# Tuning a minibinder against a Mor transcription activator domain

A phenylalanine sits in a loop at this binding site, offering an aromatic ring beside helices that carry leucines and arginines. The target is a Mor transcription activator domain-containing protein from Eubacteriales, and the sequence here may be just one domain of it.

Target sequence: MSYIKAAQILPEDLLRQVQDYVDGAYIYIPRVAQKRGSWGSNTTLRDELARRDAAIYREHQSGCPTRALAKKYFLSEKSIQRILRSQRQQKQVEE

The binder is a helical miniprotein of 89 residues.

Starting sequence: SLEKEKEELLKEIKEYFKKFDIDYKKFENKLEYLNKNNELGAFDDILMYLRKAEALGDESEKPKLIKNIAGTLDIYAEEIEAAKKAANQ

Co-folded model of the target and the binder:
């Protein structure tokens, strides 16, 4: 398996901060957001799904229960919970 | 369990494909690829489109439904491929 060593590309202070959350493990670092230069036919679909997920998160933060979100968005409660978990993780990483 | 959850999602997808006369074999390889990579979000999104199509009952929307299913599978497959590429560098 080929991989990039964090010490080879990250400044030492940043690497230390990363190690406070995860050390001795592999993590996926997603591509920088806002690569609309992805000329794929799926750009509109990506945007629609991203807007859906953001709306679900906002409505939940405003007090909408997961049962109501599941009905509104044609999803199971389990699916809603997966979306909310993913959105929370995104927010924490952005800080 | 994760395996039971994946089985239930795929079973529901297959039942909807039969209902809408959508050829499962066309998507079988990508669905299995996503299944092996535990991409339950892809299955969530596909089921959303299928359930909306059922609720609206509009057969003229079948080409759009198929396009959305194919596009969703491609989005998640591309993310997996990108992650594998990054891991191999």
């Amino acid at each position: 398996m080929s991989y990039i060593k964090a010490a080879q590309i990250l400044p030492e202070d940043l690497l230390r901060q990363v190690q406070d959350y995860v050390d001795g493990a592999y993590i996926y670092i997603p591509r920088v957001a806002q690569k609309r230069g992805s000329w794929g036919s799926n750009t509109t679909l990506r945007d629609e799904l991203a807007r859906r997920d953001a709306a679900i998160y906002r409505e939940h933060q405003s007090g909408c229960p997961t049962r109501a979100l599941a009905k509104k968005y044609f999803l199971s409660e389990k699916s809603i919970q997966r979306i909310l978990r993913s959105q929370r993780q995104q927010k924490q990483v952005e800080e | 369990s994760l395996e039971k959850e994946k089985e239930e999602l795929l079973k529901e997808i297959k039942e909807y494909f039969k209902k809408f006369d959508i050829d499962y074999k066309k998507f079988e390889n990508k669905l299995e690829y996503l299944n092996k990579n535990n991409e339950l979000g892809a299955f969530d999104d596909i089921l959303m489109y299928l359930r909306k199509a059922e609720a609206l009952g509009d057969e003229s929307e079948k080409p759009k439904l198929i396009k959305n299913i194919a596009g969703t599978l491609d989005i998640y497959a591309e993310e997996i491929e990108a992650a594998k590429k990054a891991a191999n560098q």

Every structure and binding effect below comes from computation, not measurement. Each mutant makes one replacement in the working design, the best binder so far, and is compared with it.

## I to D at position 75

I75, on the binder's fourth helix, rests against the target's N42, L45 and R46. What happens with aspartate there?

Prediction: The modelled interaction gets much weaker, and the mutant has no reliable placement on the target. A short, charged side chain probably cannot replace the nonpolar packing, even with an arginine nearby.

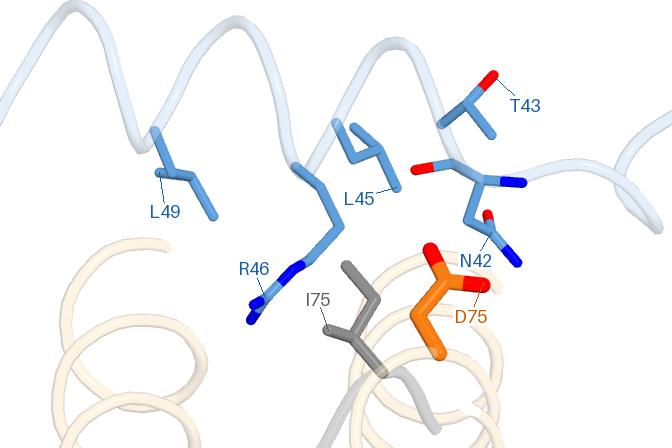
I to D at position 75, with the old side chain gray, the new one orange, and target residues including N42, L45 and R46 blue. Here and below, any dashes link polar atoms that lie close in one sampled model; only those that persist from model to model count as bonds in the text.

## E to K at position 79

The binder's E79, also on helix 4, makes no lasting contact with the target. Does reversing its charge matter?

Prediction: Predicted binding is stronger, and K79 joins the working design. The lysine has no steady target partner either, so the contacts do not explain the gain.

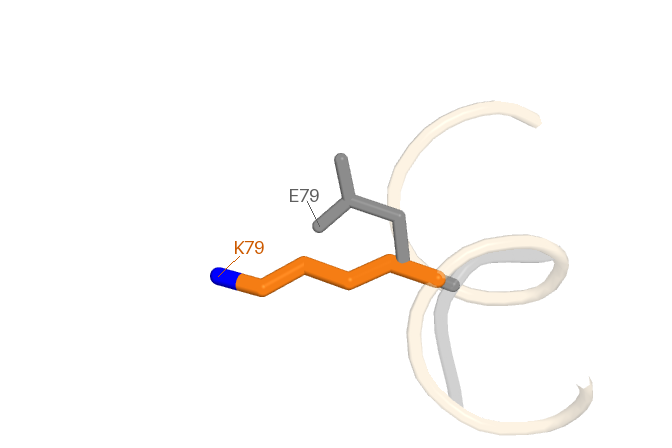
E to K at position 79, with no target residue close enough to draw.

## N to D at position 35

N35 sits on binder helix 2, without a stable target contact. What does a negative charge do here?

Prediction: The modelled interaction gets weaker, so N35 stays. Aspartate also remains off the interface, leaving the cause unclear.

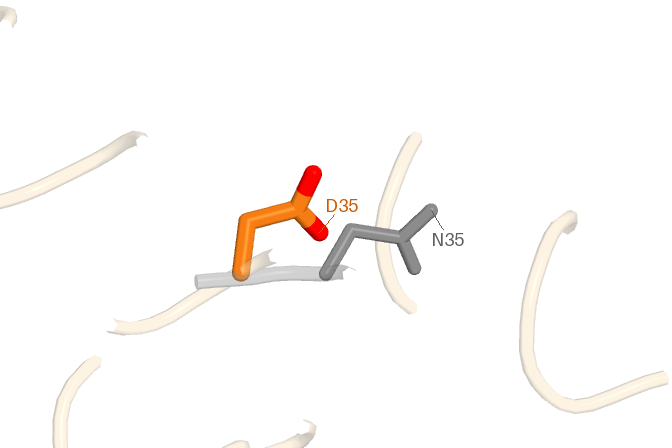
N to D at position 35, with no target residue in drawing range.

## E to F at position 5

E5, on binder helix 1, forms a salt bridge with the target's R82. How does an aromatic ring fare instead?

Prediction: Predicted binding is far weaker. F5 lies against target K78 and the salt bridge is gone. Binder L40 also loses target R82, while binder D45 and Y49 lose target L49. The original charge pair may help align the whole binder.

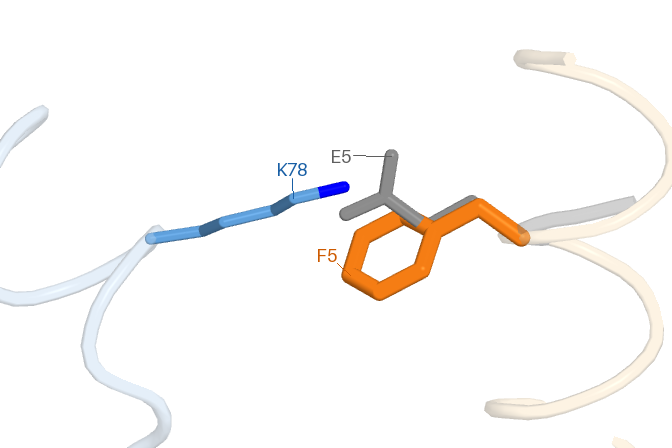
E to F at position 5 beside target K78, with the old binder laid onto the new pose.

## I to V at position 75

Valine keeps the branched, nonpolar character of binder I75 but is one carbon smaller. Can it stand in against target N42, L45 and R46?

Prediction: The modelled interaction weakens sharply, and no dependable bound arrangement emerges. This working design seems to need isoleucine's full reach as well as its greasiness.

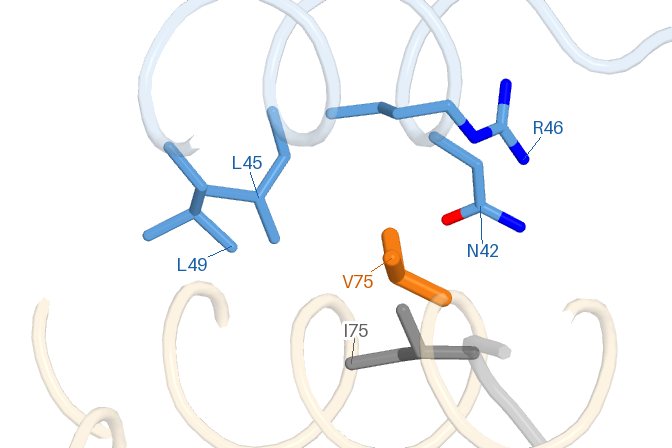
I to V at position 75, with target N42, L45, R46 and L49.

## G to Q at position 71

G71, on binder helix 4, only grazes the target's N42 and L45. What comes of adding a long polar side chain?

Prediction: Predicted binding is weaker. Q71 merely brushes L45, and binder Y49 loses contact with target L49. Glutamine may disturb nearby packing while adding little of its own.

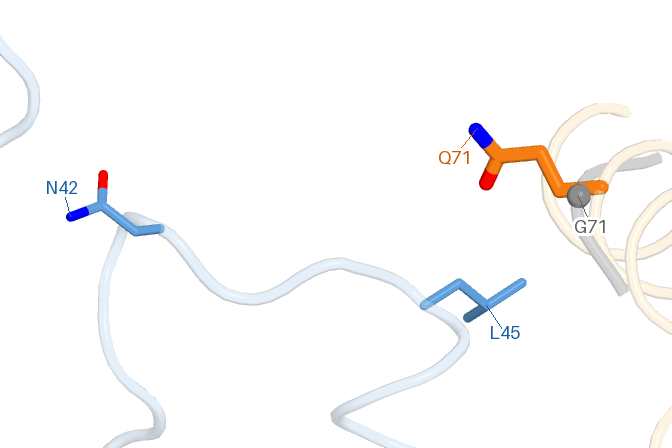
G to Q at position 71, with target N42 and L45.

## Y to I at position 49

Y49, on binder helix 3, lies against the target's L45 and L49. Does isoleucine suit these leucines?

Prediction: The modelled interaction gets much weaker, and the binder cannot be placed with confidence. A shorter, branched side chain probably lacks the ring's reach and broad face.

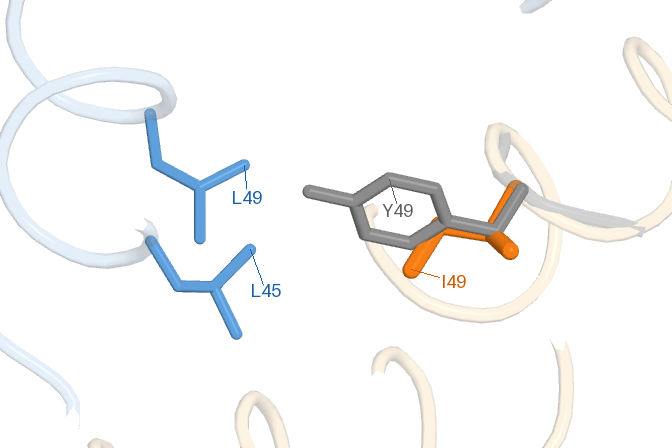
Y to I at position 49 near target L45 and L49, with the mutant laid onto the earlier design's pose.

## L to A at position 34

L34, on binder helix 2, has no consistent target contact. What follows from trimming it to alanine?

Prediction: The modelled interaction gets stronger, and A34 is carried forward. Alanine makes no steady target contact, and binder Y49 slips off target L49. Neither observation accounts for the improvement.

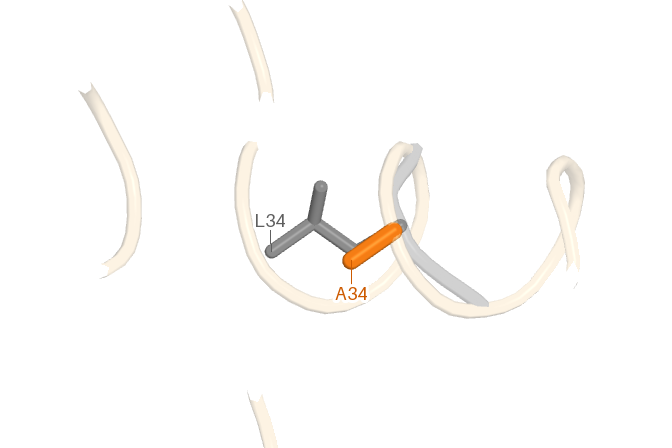
L to A at position 34, with the old binder laid onto the new pose and no target residue near enough to show.

## E to D at position 32

The binder's E32 is another helix 2 residue off the interface. Does it matter if the acid is shorter?

Prediction: Predicted binding is essentially unchanged, and E32 stays. Aspartate keeps the charge and likewise finds no target partner, which may be why it makes little difference.

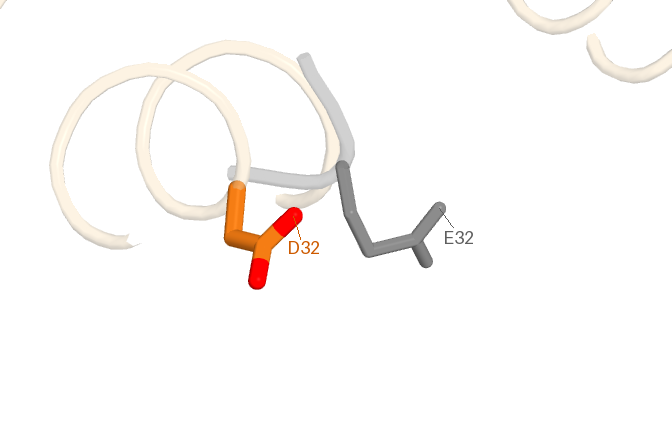
E to D at position 32, with no target residue close enough to appear.

## K to H at position 52

K52, on binder helix 3, leans on F74, the phenylalanine in the target's loop. How does histidine compare?

Prediction: The mutant's predicted binding is weaker. H52 still meets F74, so the contacts alone give no reason. Lysine's flexible length or its positive charge may suit this spot better than a mostly neutral ring.

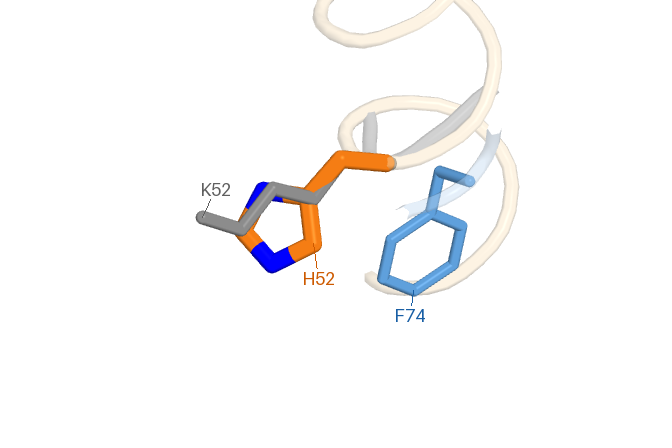
K to H at position 52 beside target F74, with the old binder laid onto the new pose.

## T to I at position 72

T72, on binder helix 4, makes glancing contact with the target's L45. What does a fully nonpolar side chain change?

Prediction: Predicted binding is stronger, and I72 enters the working design. It lightly touches target L45 and L49, while binder Y49 gains a hydrogen bond to target E48. Isoleucine plausibly matches the leucine patch better than threonine does with its hydroxyl.

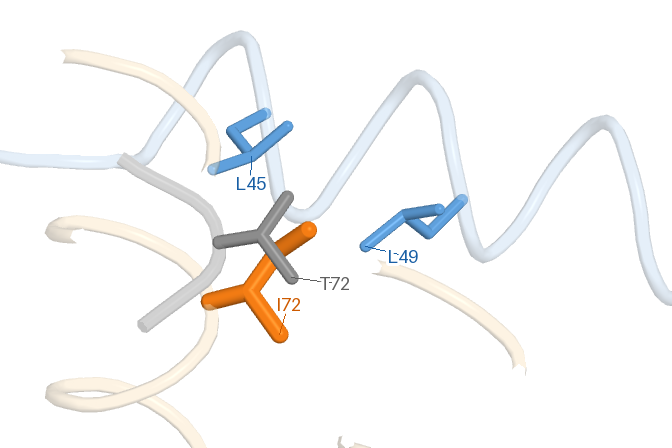
T to I at position 72, with target L45 and L49.

## L to I at position 47

L47, on binder helix 3, just skims the target's F74. Does moving its branch point have an effect?

Prediction: The modelled interaction holds about level, so L47 remains. I47 skims F74 too, and the hydrogen bond from binder R51 moves from the backbone of target F74 to that of L75, apparently an even trade.

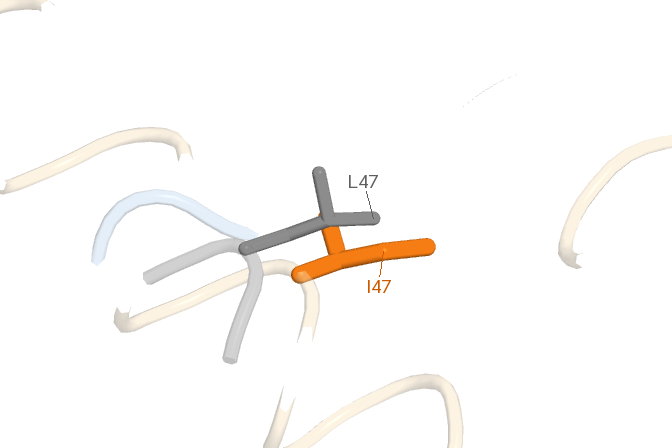
L to I at position 47, with no target residue near enough to draw.

## I to V at position 75, alongside A34 and I72

Binder I75 still sits against target N42, L45 and R46, but the working design now includes A34 and I72. How does valine fare in this setting?

Prediction: Predicted binding is weaker, though the drop is smaller than before. V75 keeps N42 and R46 but loses L45, which binder I72 now presses against. I72 may partly cover for the missing carbon, although this comparison does not separate its effect from that of A34.

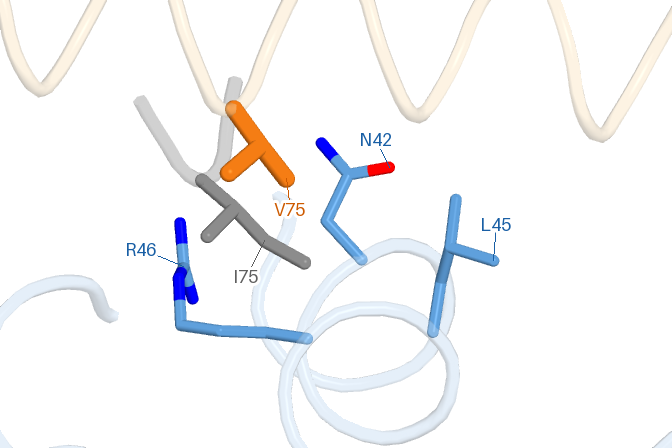
I to V at position 75, with target N42, L45 and R46.

## D to R at position 45

D45, on binder helix 3, touches the target's L49 and forms a salt bridge with its R52. What if the charge is reversed?

Prediction: The modelled interaction gets far weaker. R45 keeps L49, reaches target I83 and pairs with target D53, but the bridge to R52 is lost. Binder K52 now sits near the like charge of target R52, binder R51 loses its hydrogen bond to target F74, and binder I75 loses target N42. Repulsion and these losses probably outweigh the new contacts.

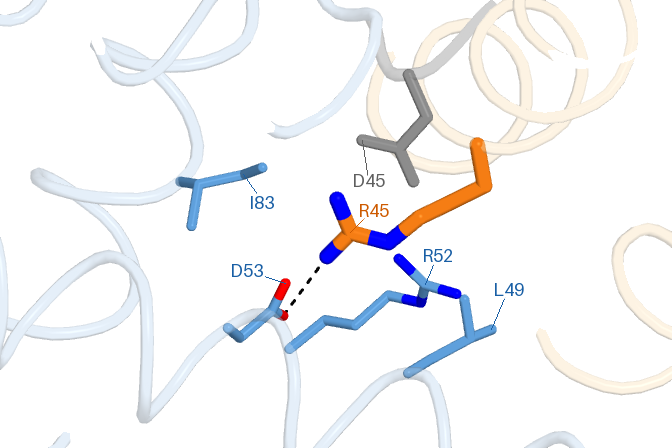
D to R at position 45, with target L49, R52, D53 and I83.

## K to R at position 52

Binder K52 rests on target F74. What does arginine, also long and positive, do in its place?

Prediction: There is little change in predicted binding, and K52 is retained. The arginine keeps the F74 contact and adds a salt bridge to target E48. Such a bridge may only repay the cost of pulling its charges away from water.

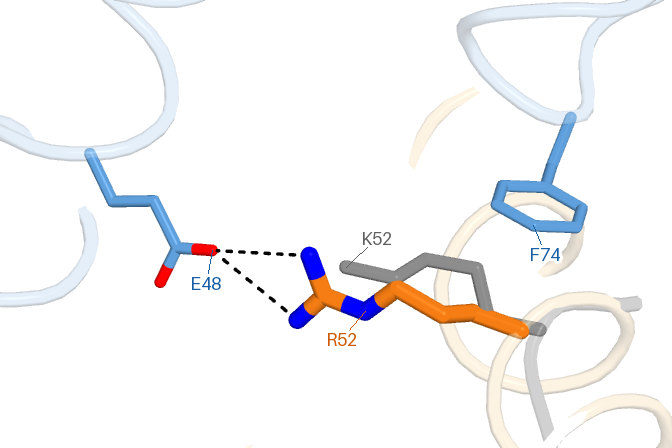
K to R at position 52, with target E48 and F74.

## D to G at position 45

Binder D45 engages target L49 and R52. What happens when its side chain is removed altogether?

Prediction: Predicted binding is much weaker. G45 has only a faint contact with R52. Both replacements here give up the salt bridge to that arginine, suggesting that it matters, though glycine may also loosen the helix.

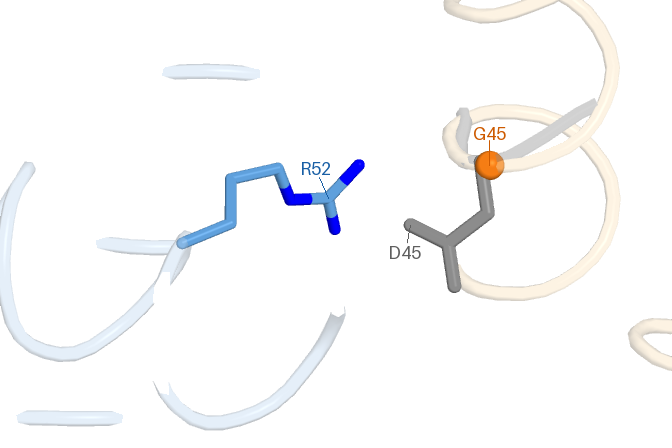
D to G at position 45 near target R52, with the old binder laid onto the new pose.

## Y to F at position 49

Binder Y49 now lies against target L45 and E48 and hydrogen-bonds to E48. What is its hydroxyl worth?

Prediction: The modelled interaction stays about the same, and Y49 is kept. F49 touches the same residues without the hydrogen bond. Taken with the isoleucine mutant, this points to the ring as the important part.

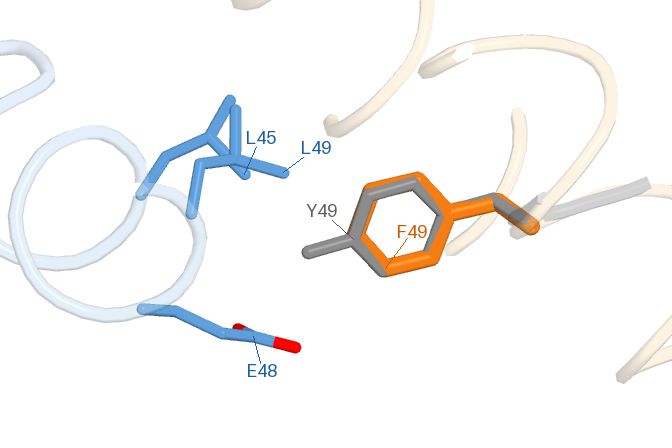
Y to F at position 49, with target L45, E48 and L49.

## The final design

The best design carries E to K at position 79, L to A at position 34 and T to I at position 72. Its predicted binding is far stronger than that of the starting design, and its interface is modelled with confidence.

Final sequence: SLEKEKEELLKEIKEYFKKFDIDYKKFENKLEYANKNNELGAFDDILMYLRKAEALGDESEKPKLIKNIAGILDIYAEKIEAAKKAANQ

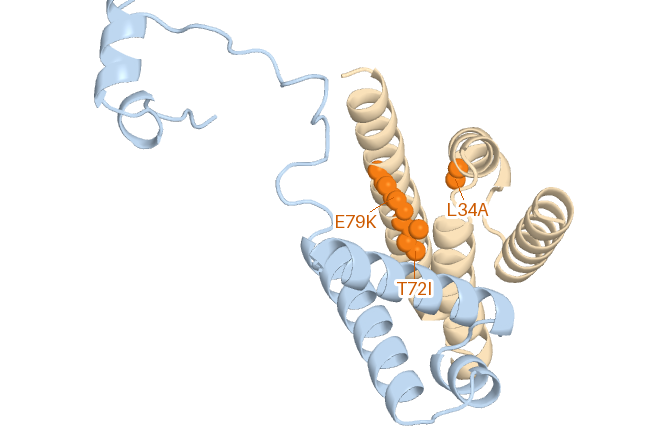
The whole final complex, with the target pale blue, the binder pale orange and the side chains that differ from the start as orange spheres.

## What this target wants from a binder

The predictions favor acids facing the target's arginines. Binder E5 pairs with target R82 and binder D45 with target R52, and every replacement tried at these positions greatly weakens predicted binding. Binder D44 reaches target S79 and R82, and binder E78 pairs with target R46, though neither is tested.

Around target L45, the predictions favor well-fitted nonpolar side chains on the binder: isoleucine at 75, an aromatic ring at 49 and isoleucine at 72, with glycine preferred to glutamine at 71. At target F74, they favor a long, positive side chain at binder position 52, beside the untested R51 and A55.

The changes to avoid are shortening or charging binder position 75, removing the ring at 49, placing histidine at 52, and giving up the acids at 5 and 45. An added salt bridge does not guarantee stronger predicted binding. Away from the interface, the predictions favor binder A34, N35 and K79, for reasons the contacts do not reveal.